# Mutating a minibinder against a nuclear transport factor 2 family protein

The target was a nuclear transport factor 2 family protein from Actinomycetospora.

Target sequence: MAHPNEQHVRDLYAAMARRDGRALAKALGPDTRWVVAGRGKLAGTYVGPDAIFDFWRRVAEESGGGLRLSLRDVLANDSRAVALVDVVGTRGEKTLEAPQLVVFEFDRGRVGEARFVYEDQAAYDAFWA

Starting binder sequence: SVEEYLSMTAEELAEEIRRNPGAPDVIVDELADAIEEGDPAITFESLADKKARLKEALEAVNQ

Here is the predicted structure of the unmutated complex.
Amino acid sequence: MAHPNEQHVRDLYAAMARRDGRALAKALGPDTRWVVAGRGKLAGTYVGPDAIFDFWRRVAEESGGGLRLSLRDVLANDSRAVALVDVVGTRGEKTLEAPQLVVFEFDRGRVGEARFVYEDQAAYDAFWA
Amino acid sequence: SVEEYLSMTAEELAEEIRRNPGAPDVIVDELADAIEEGDPAITFESLADKKARLKEALEAVNQ
């Protein structure tokens, strides 16, 4: 039997794929932290729904809408989840095809933190340079 | 430890879960910690393999 927080993460990625801002806003709390690793221009910590929506807007602008995220699978318990995400993207002449791992922390039924970890950090840094 | 969980077969995981029903929750926490620490044993492929074994173990326990 899959943990309910597995479905919560699947719903989040589905909402991102269909650009459902209302569903995304419901998944976030006022202090949710979006922790983006690396040395790329979008790296940093984004706090709260407004900053996180600005982050997603900048991702779309910088990639010309050419970035695709596919949730392959997720494991979860009451407080945390680990997501396995395939990433394919283009940005001008650059391409990215590399997985990411995402650690989610939940707070009172909402995402409290998402921390992105890349197996190939250099590829991500180059893509977002 | 995460290394112990990564080495278990689905049958070994099922036995662990029968003895300690909280084991699946601990496994998630240990995997998350290892990922954030950058443990080289944790890769996309090794995690995918372990999720499949955990699913099989949970099905066996519920049988």

All structures, and the effect of every mutation, were inferred from computer predictions rather than measured.

## Binder helix 3 near target N77

The first mutation was V28F, in helix 3 of the binder, where valine rested on target L75, A76 and N77. The V28F mutant was predicted to lose affinity. The ring kept those contacts and reached target R80, A81 and V82, but binder A32 left target V103 and binder E36 lost its salt bridge to target R115. The extra bulk probably displaced the helix. The starting design remained the template, the best design so far and the base for the next mutant.

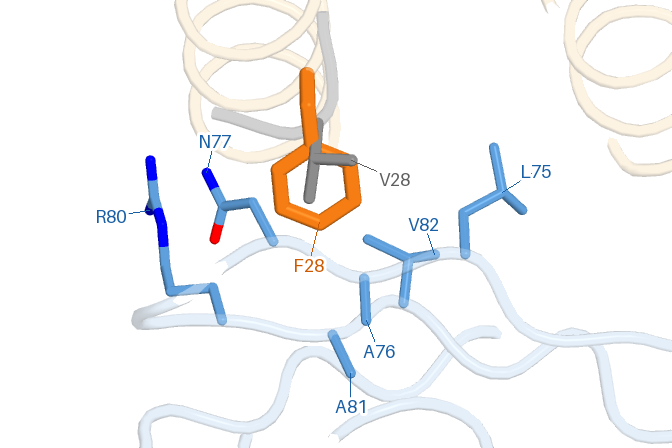
V28F beside target L75, A76, N77, R80, A81 and V82, with the old side chain gray, the new one orange and target residues blue. The close-ups each come from a single predicted structure, whose polar contacts are dashed; some don't hold up in repeat predictions, and the text doesn't count them.

P24V replaced a proline in the same helix that had no steady contact with the target. The binder bearing P24V was expected to engage the target far less tightly than the template did. No reliable pose emerged, so contacts could not explain the result. Proline may have helped shape the start of the helix.

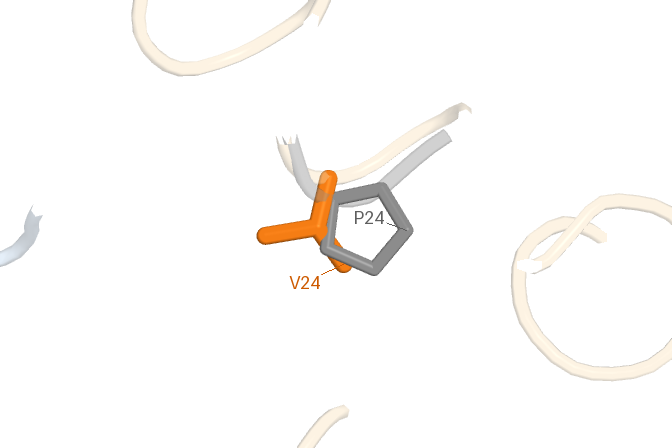
P24V, with no target residue close enough to be drawn.

## Helices 3 and 4 against the target's strands

A48L changed an alanine in binder helix 4 that only grazed target L84. In this mutant, the modelled interaction was strengthened. Leucine settled against target L84 and R72, probably filling space that alanine had left open; arginine, though charged at its tip, has a hydrocarbon stem suited to such packing. A48L joined the template.

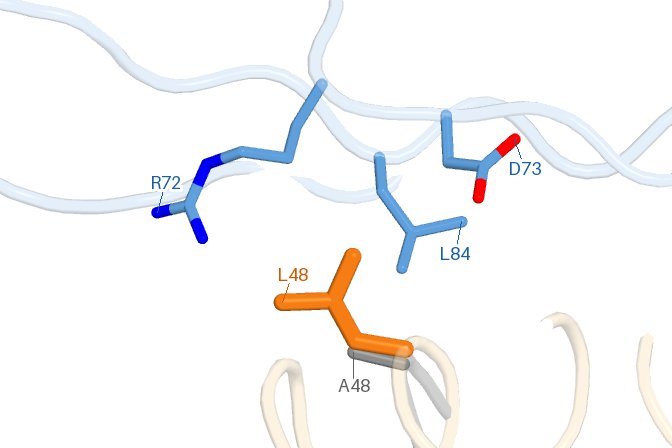
A48L with target R72, D73 and L84.

V28P returned to the valine lying on target L75, A76 and N77. Predicted binding deteriorated relative to the template. Proline merely brushed N77, while binder I27 took over contact with target L75 and A76, and binder E36 lost its salt bridge to target R115. Proline lacks a backbone NH and probably disturbed the helix as well as giving up valine's fit.

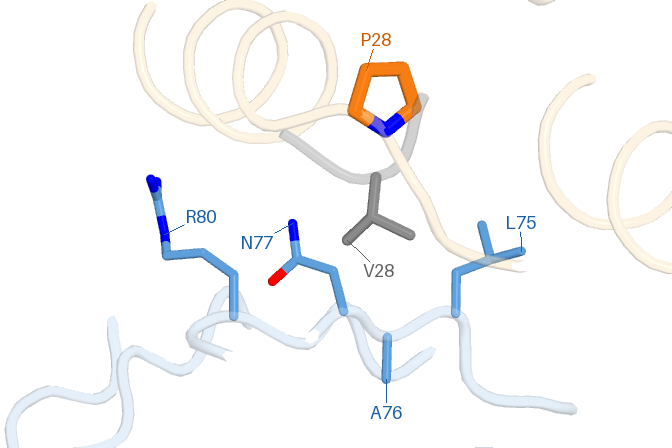
V28P with target L75, A76, N77 and R80.

A32R put a long, positive side chain where alanine had sat against target V103. The mutant was computed to lose a great deal of affinity. Arginine formed a salt bridge with target E105 and lay against R80, V82 and V103, but binder I35 and E36 both left V103, and E36 lost its bridge to R80. Crowding, together with repulsion from target R80, likely outweighed the new ion pair.

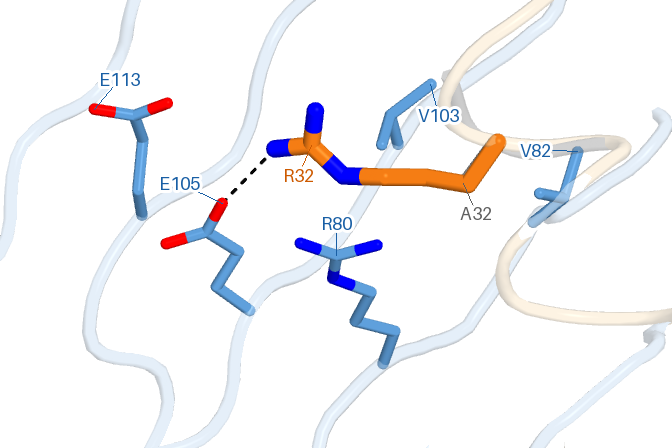
A32R with target R80, V82, V103, E105 and E113.

L47W enlarged a helix 4 leucine that nestled against target L84 and L101. The binder bearing it was predicted to hold the target much less tightly than the template did. Tryptophan lay on target L75 and V82 instead, and binder F44 shifted from target R72 and V85 toward Q100 and E119. The ring seemed too large for leucine's place.

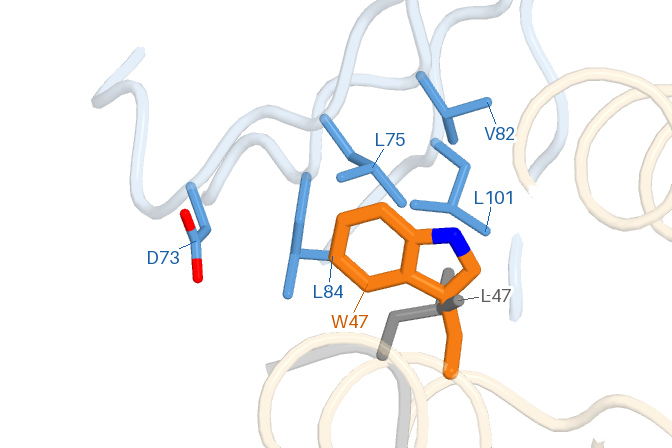
L47W with target D73, L75, V82, L84 and L101.

D29N removed the charge from a helix 3 aspartate that hydrogen-bonded to target N77. The modelled interaction was preserved. Asparagine made the same bond, and binder A32 gained contact with target R80. A polar group apparently sufficed here, with or without charge. The template kept D29.

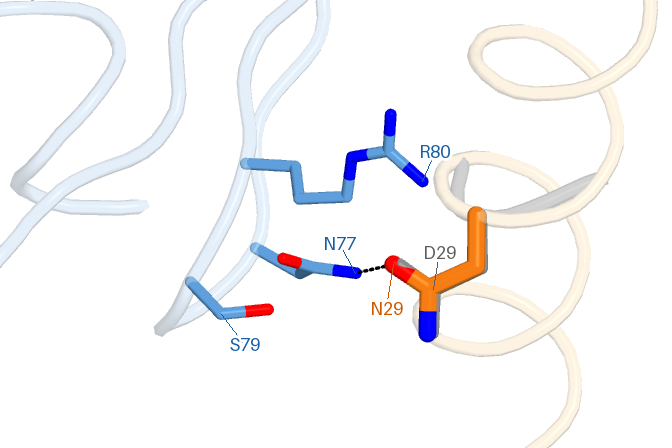
D29N with target N77, S79 and R80.

L48R exchanged the leucine lying on target R72 and L84 for arginine. Computed binding fell below that of the template. Arginine still touched L84 but no longer R72, whose like charge may have discouraged its approach. Leucine stayed.

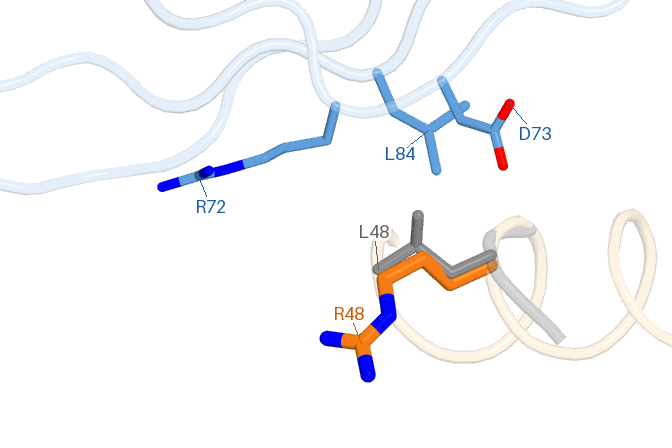
L48R with target R72, D73 and L84.

## The hydrophobic center and its margins

I35V trimmed a helix 3 isoleucine that pressed on target V82, L101, V103 and V117. The I35V mutant was predicted to gain affinity. Valine gave up V82 and kept the others. The smaller side chain may have let the helix sit more comfortably, though the contacts alone did not explain the gain. I35V was carried forward alongside A48L.

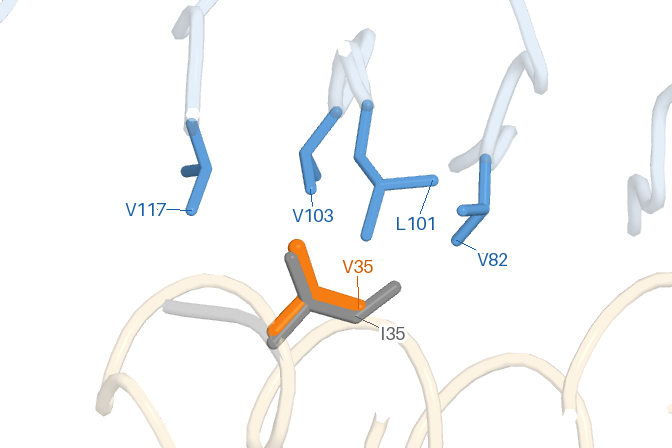
I35V with target V82, L101, V103 and V117.

L54V shortened a helix 4 leucine that made only glancing contact with target L75. The binder bearing L54V was expected to engage the target less tightly than the template did. Valine had no lasting contact with the target. The lost touch may have mattered, as may valine's lower preference for helices.

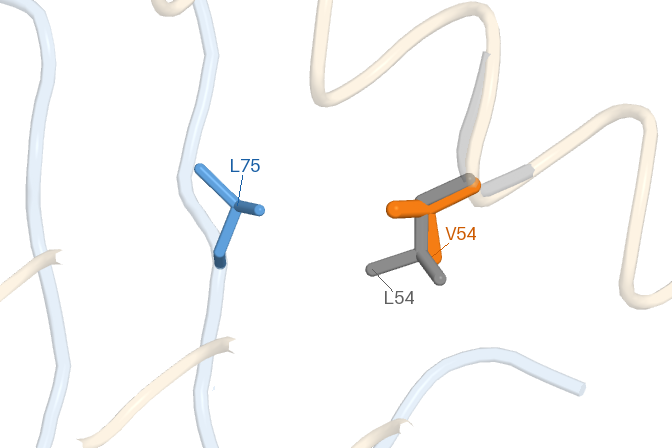
L54V with target L75.

D33E lengthened a helix 3 aspartate that formed a salt bridge with target R80. In this mutant, the modelled interaction was maintained. Glutamate kept the bridge, and binder D29 replaced E36 as a further partner of R80. That arginine seemed able to pair with whichever nearby acid was best placed. D33 was retained.

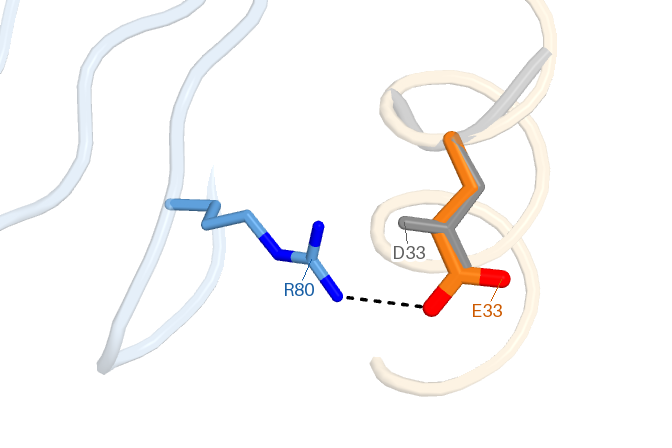
D33E with target R80.

L47W was then tried on the template containing I35V, where leucine still lay on target L84 and L101. Predicted binding deteriorated sharply. This time tryptophan kept both contacts and added target D73, V74, L75 and V82. However, binder F44 again left target R72 and V85, and its hydrogen bond to target E119, made through the backbone, disappeared. Broader contact at one position apparently could not repay the disturbance of a neighbor.

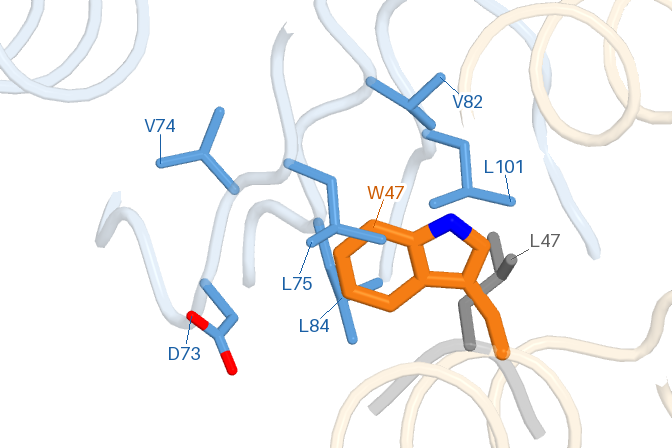
L47W with target D73, V74, L75, V82, L84 and L101.

## Around target L75 and N77

K50Y replaced a helix 4 lysine that had no persistent contact with the target. The K50Y mutant was computed to gain affinity. Tyrosine leaned on target L75, although binder F44 lost touch with target L101. The ring probably covered hydrophobic surface that lysine had left exposed. K50Y entered the template with A48L and I35V.

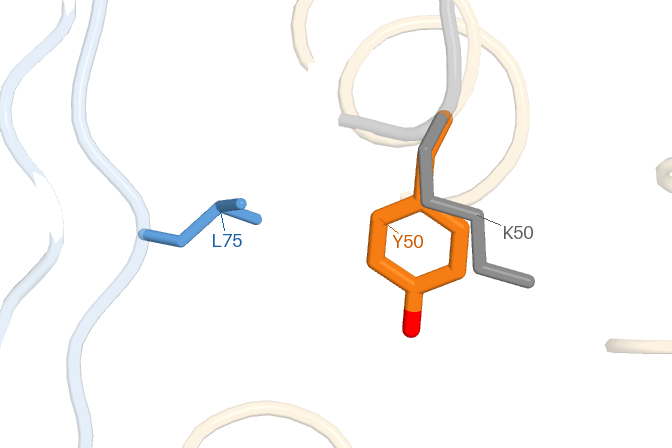
K50Y with target L75.

D29P substituted proline for the aspartate hydrogen-bonded to target N77. The binder bearing it was predicted to bind less tightly than the template did. Proline rested on target N77 and R80 without the hydrogen bond. Gains elsewhere, including a salt bridge from binder K55 to target D73, did not compensate. Since asparagine had been tolerated, the likely costs were the missing polar group and strain in the helix.

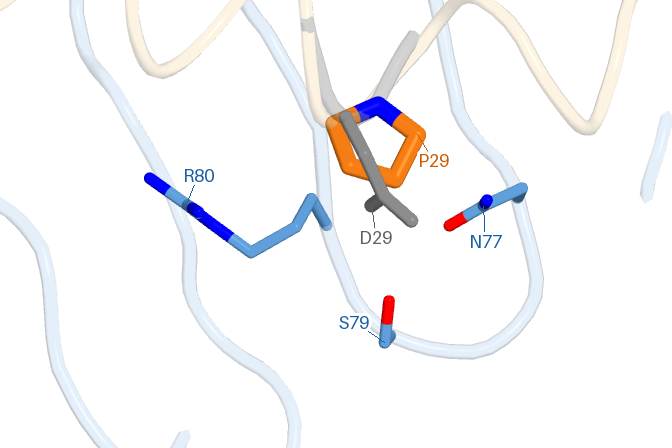
D29P with target N77, S79 and R80.

L47P placed proline at the leucine that contacted target L84 and L101. The modelled interaction was weakened. Proline touched only target V82, while binder F44 slid from target R72 and V85 toward Q100, L101 and V117 and lost its bond to E119. As with tryptophan, departing from leucine's shape appeared to unseat F44, and proline may also have bent the helix.

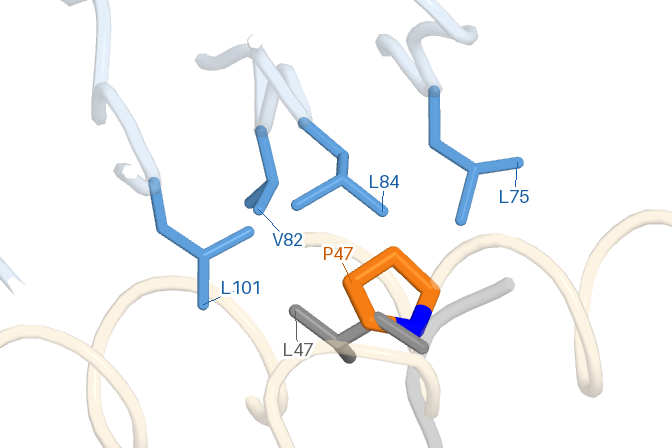
L47P with target L75, V82, L84 and L101.

V28D introduced a charge at the valine covering target L75, A76 and N77. Computed binding declined relative to the template. Aspartate retained only N77, and a new salt bridge between binder D29 and target R80 did not make up the difference. Together with phenylalanine and proline, this suggested that the site suited a compact hydrophobic residue compatible with the helix.

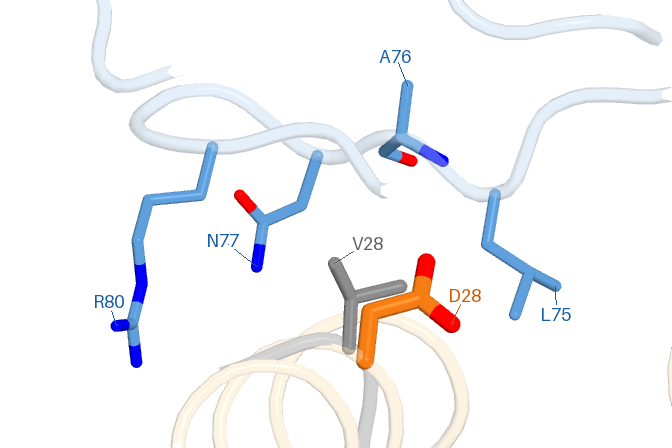
V28D with target L75, A76, N77 and R80.

K51H changed a helix 4 lysine that formed salt bridges with target E6 and D73, hydrogen-bonded to the backbone of V74 and lay against D73 and L75, close to the like-charged R10. The mutant was predicted to suffer a large loss of affinity. Histidine touched target D73, V74, L75 and V82 and bonded to the backbone of V82, but both salt bridges vanished. Shorter and mostly neutral, it probably could not replace lysine's reach and charge.

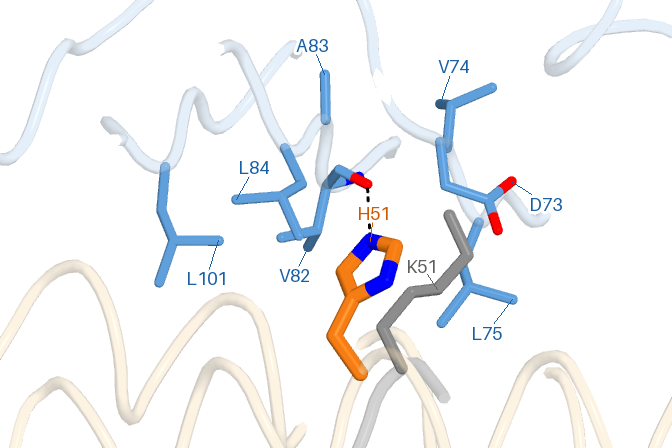
K51H with target D73, V74, L75, V82 and L84, with the old binder laid onto the new pose.

## The complete interface

The best design overall carried I35V+A48L+K50Y. Its predicted binding was far better than that of the starting design, and its interface was modelled with confidence.

Final binder sequence: SVEEYLSMTAEELAEEIRRNPGAPDVIVDELADAVEEGDPAITFESLLDYKARLKEALEAVNQ

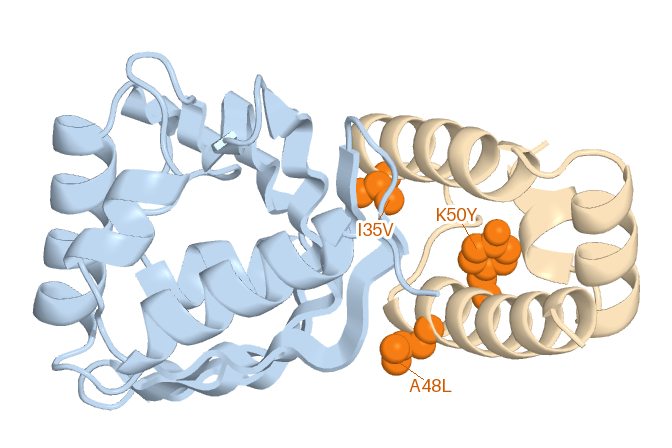
The final complex, with the target pale blue, the binder pale orange and the side chains that differ from the start shown as orange spheres.

The predictions favor closely fitted hydrophobic side chains on this target's strands. In binder helix 3, that means valine at 28 against target L75, A76 and N77, and valine at 35 against L101, V103 and V117. In helix 4, it means leucine at 47 on target L84 and L101, leucine at 48 on R72 and L84, and tyrosine at 50 on L75. Binder F44 was never mutated, but its seat on target R72, L84, V85 and P99 shifted with every substitution at 47.

Around this center, the predictions favor lysine at binder position 51 for target E6 and D73, aspartate or asparagine at 29 for N77, and either acid at 33 for R80. Binder E36, also never mutated, paired with target R80 and R115.

They disfavor bulky replacements at binder positions 28, 32 and 47, arginine beside the target's arginines, aspartate at 28, and proline at 28, 29 or 47. They also favor keeping binder P24 and L54, despite little or no contact with the target. Added contacts were predicted to help where they left the main existing ones in place.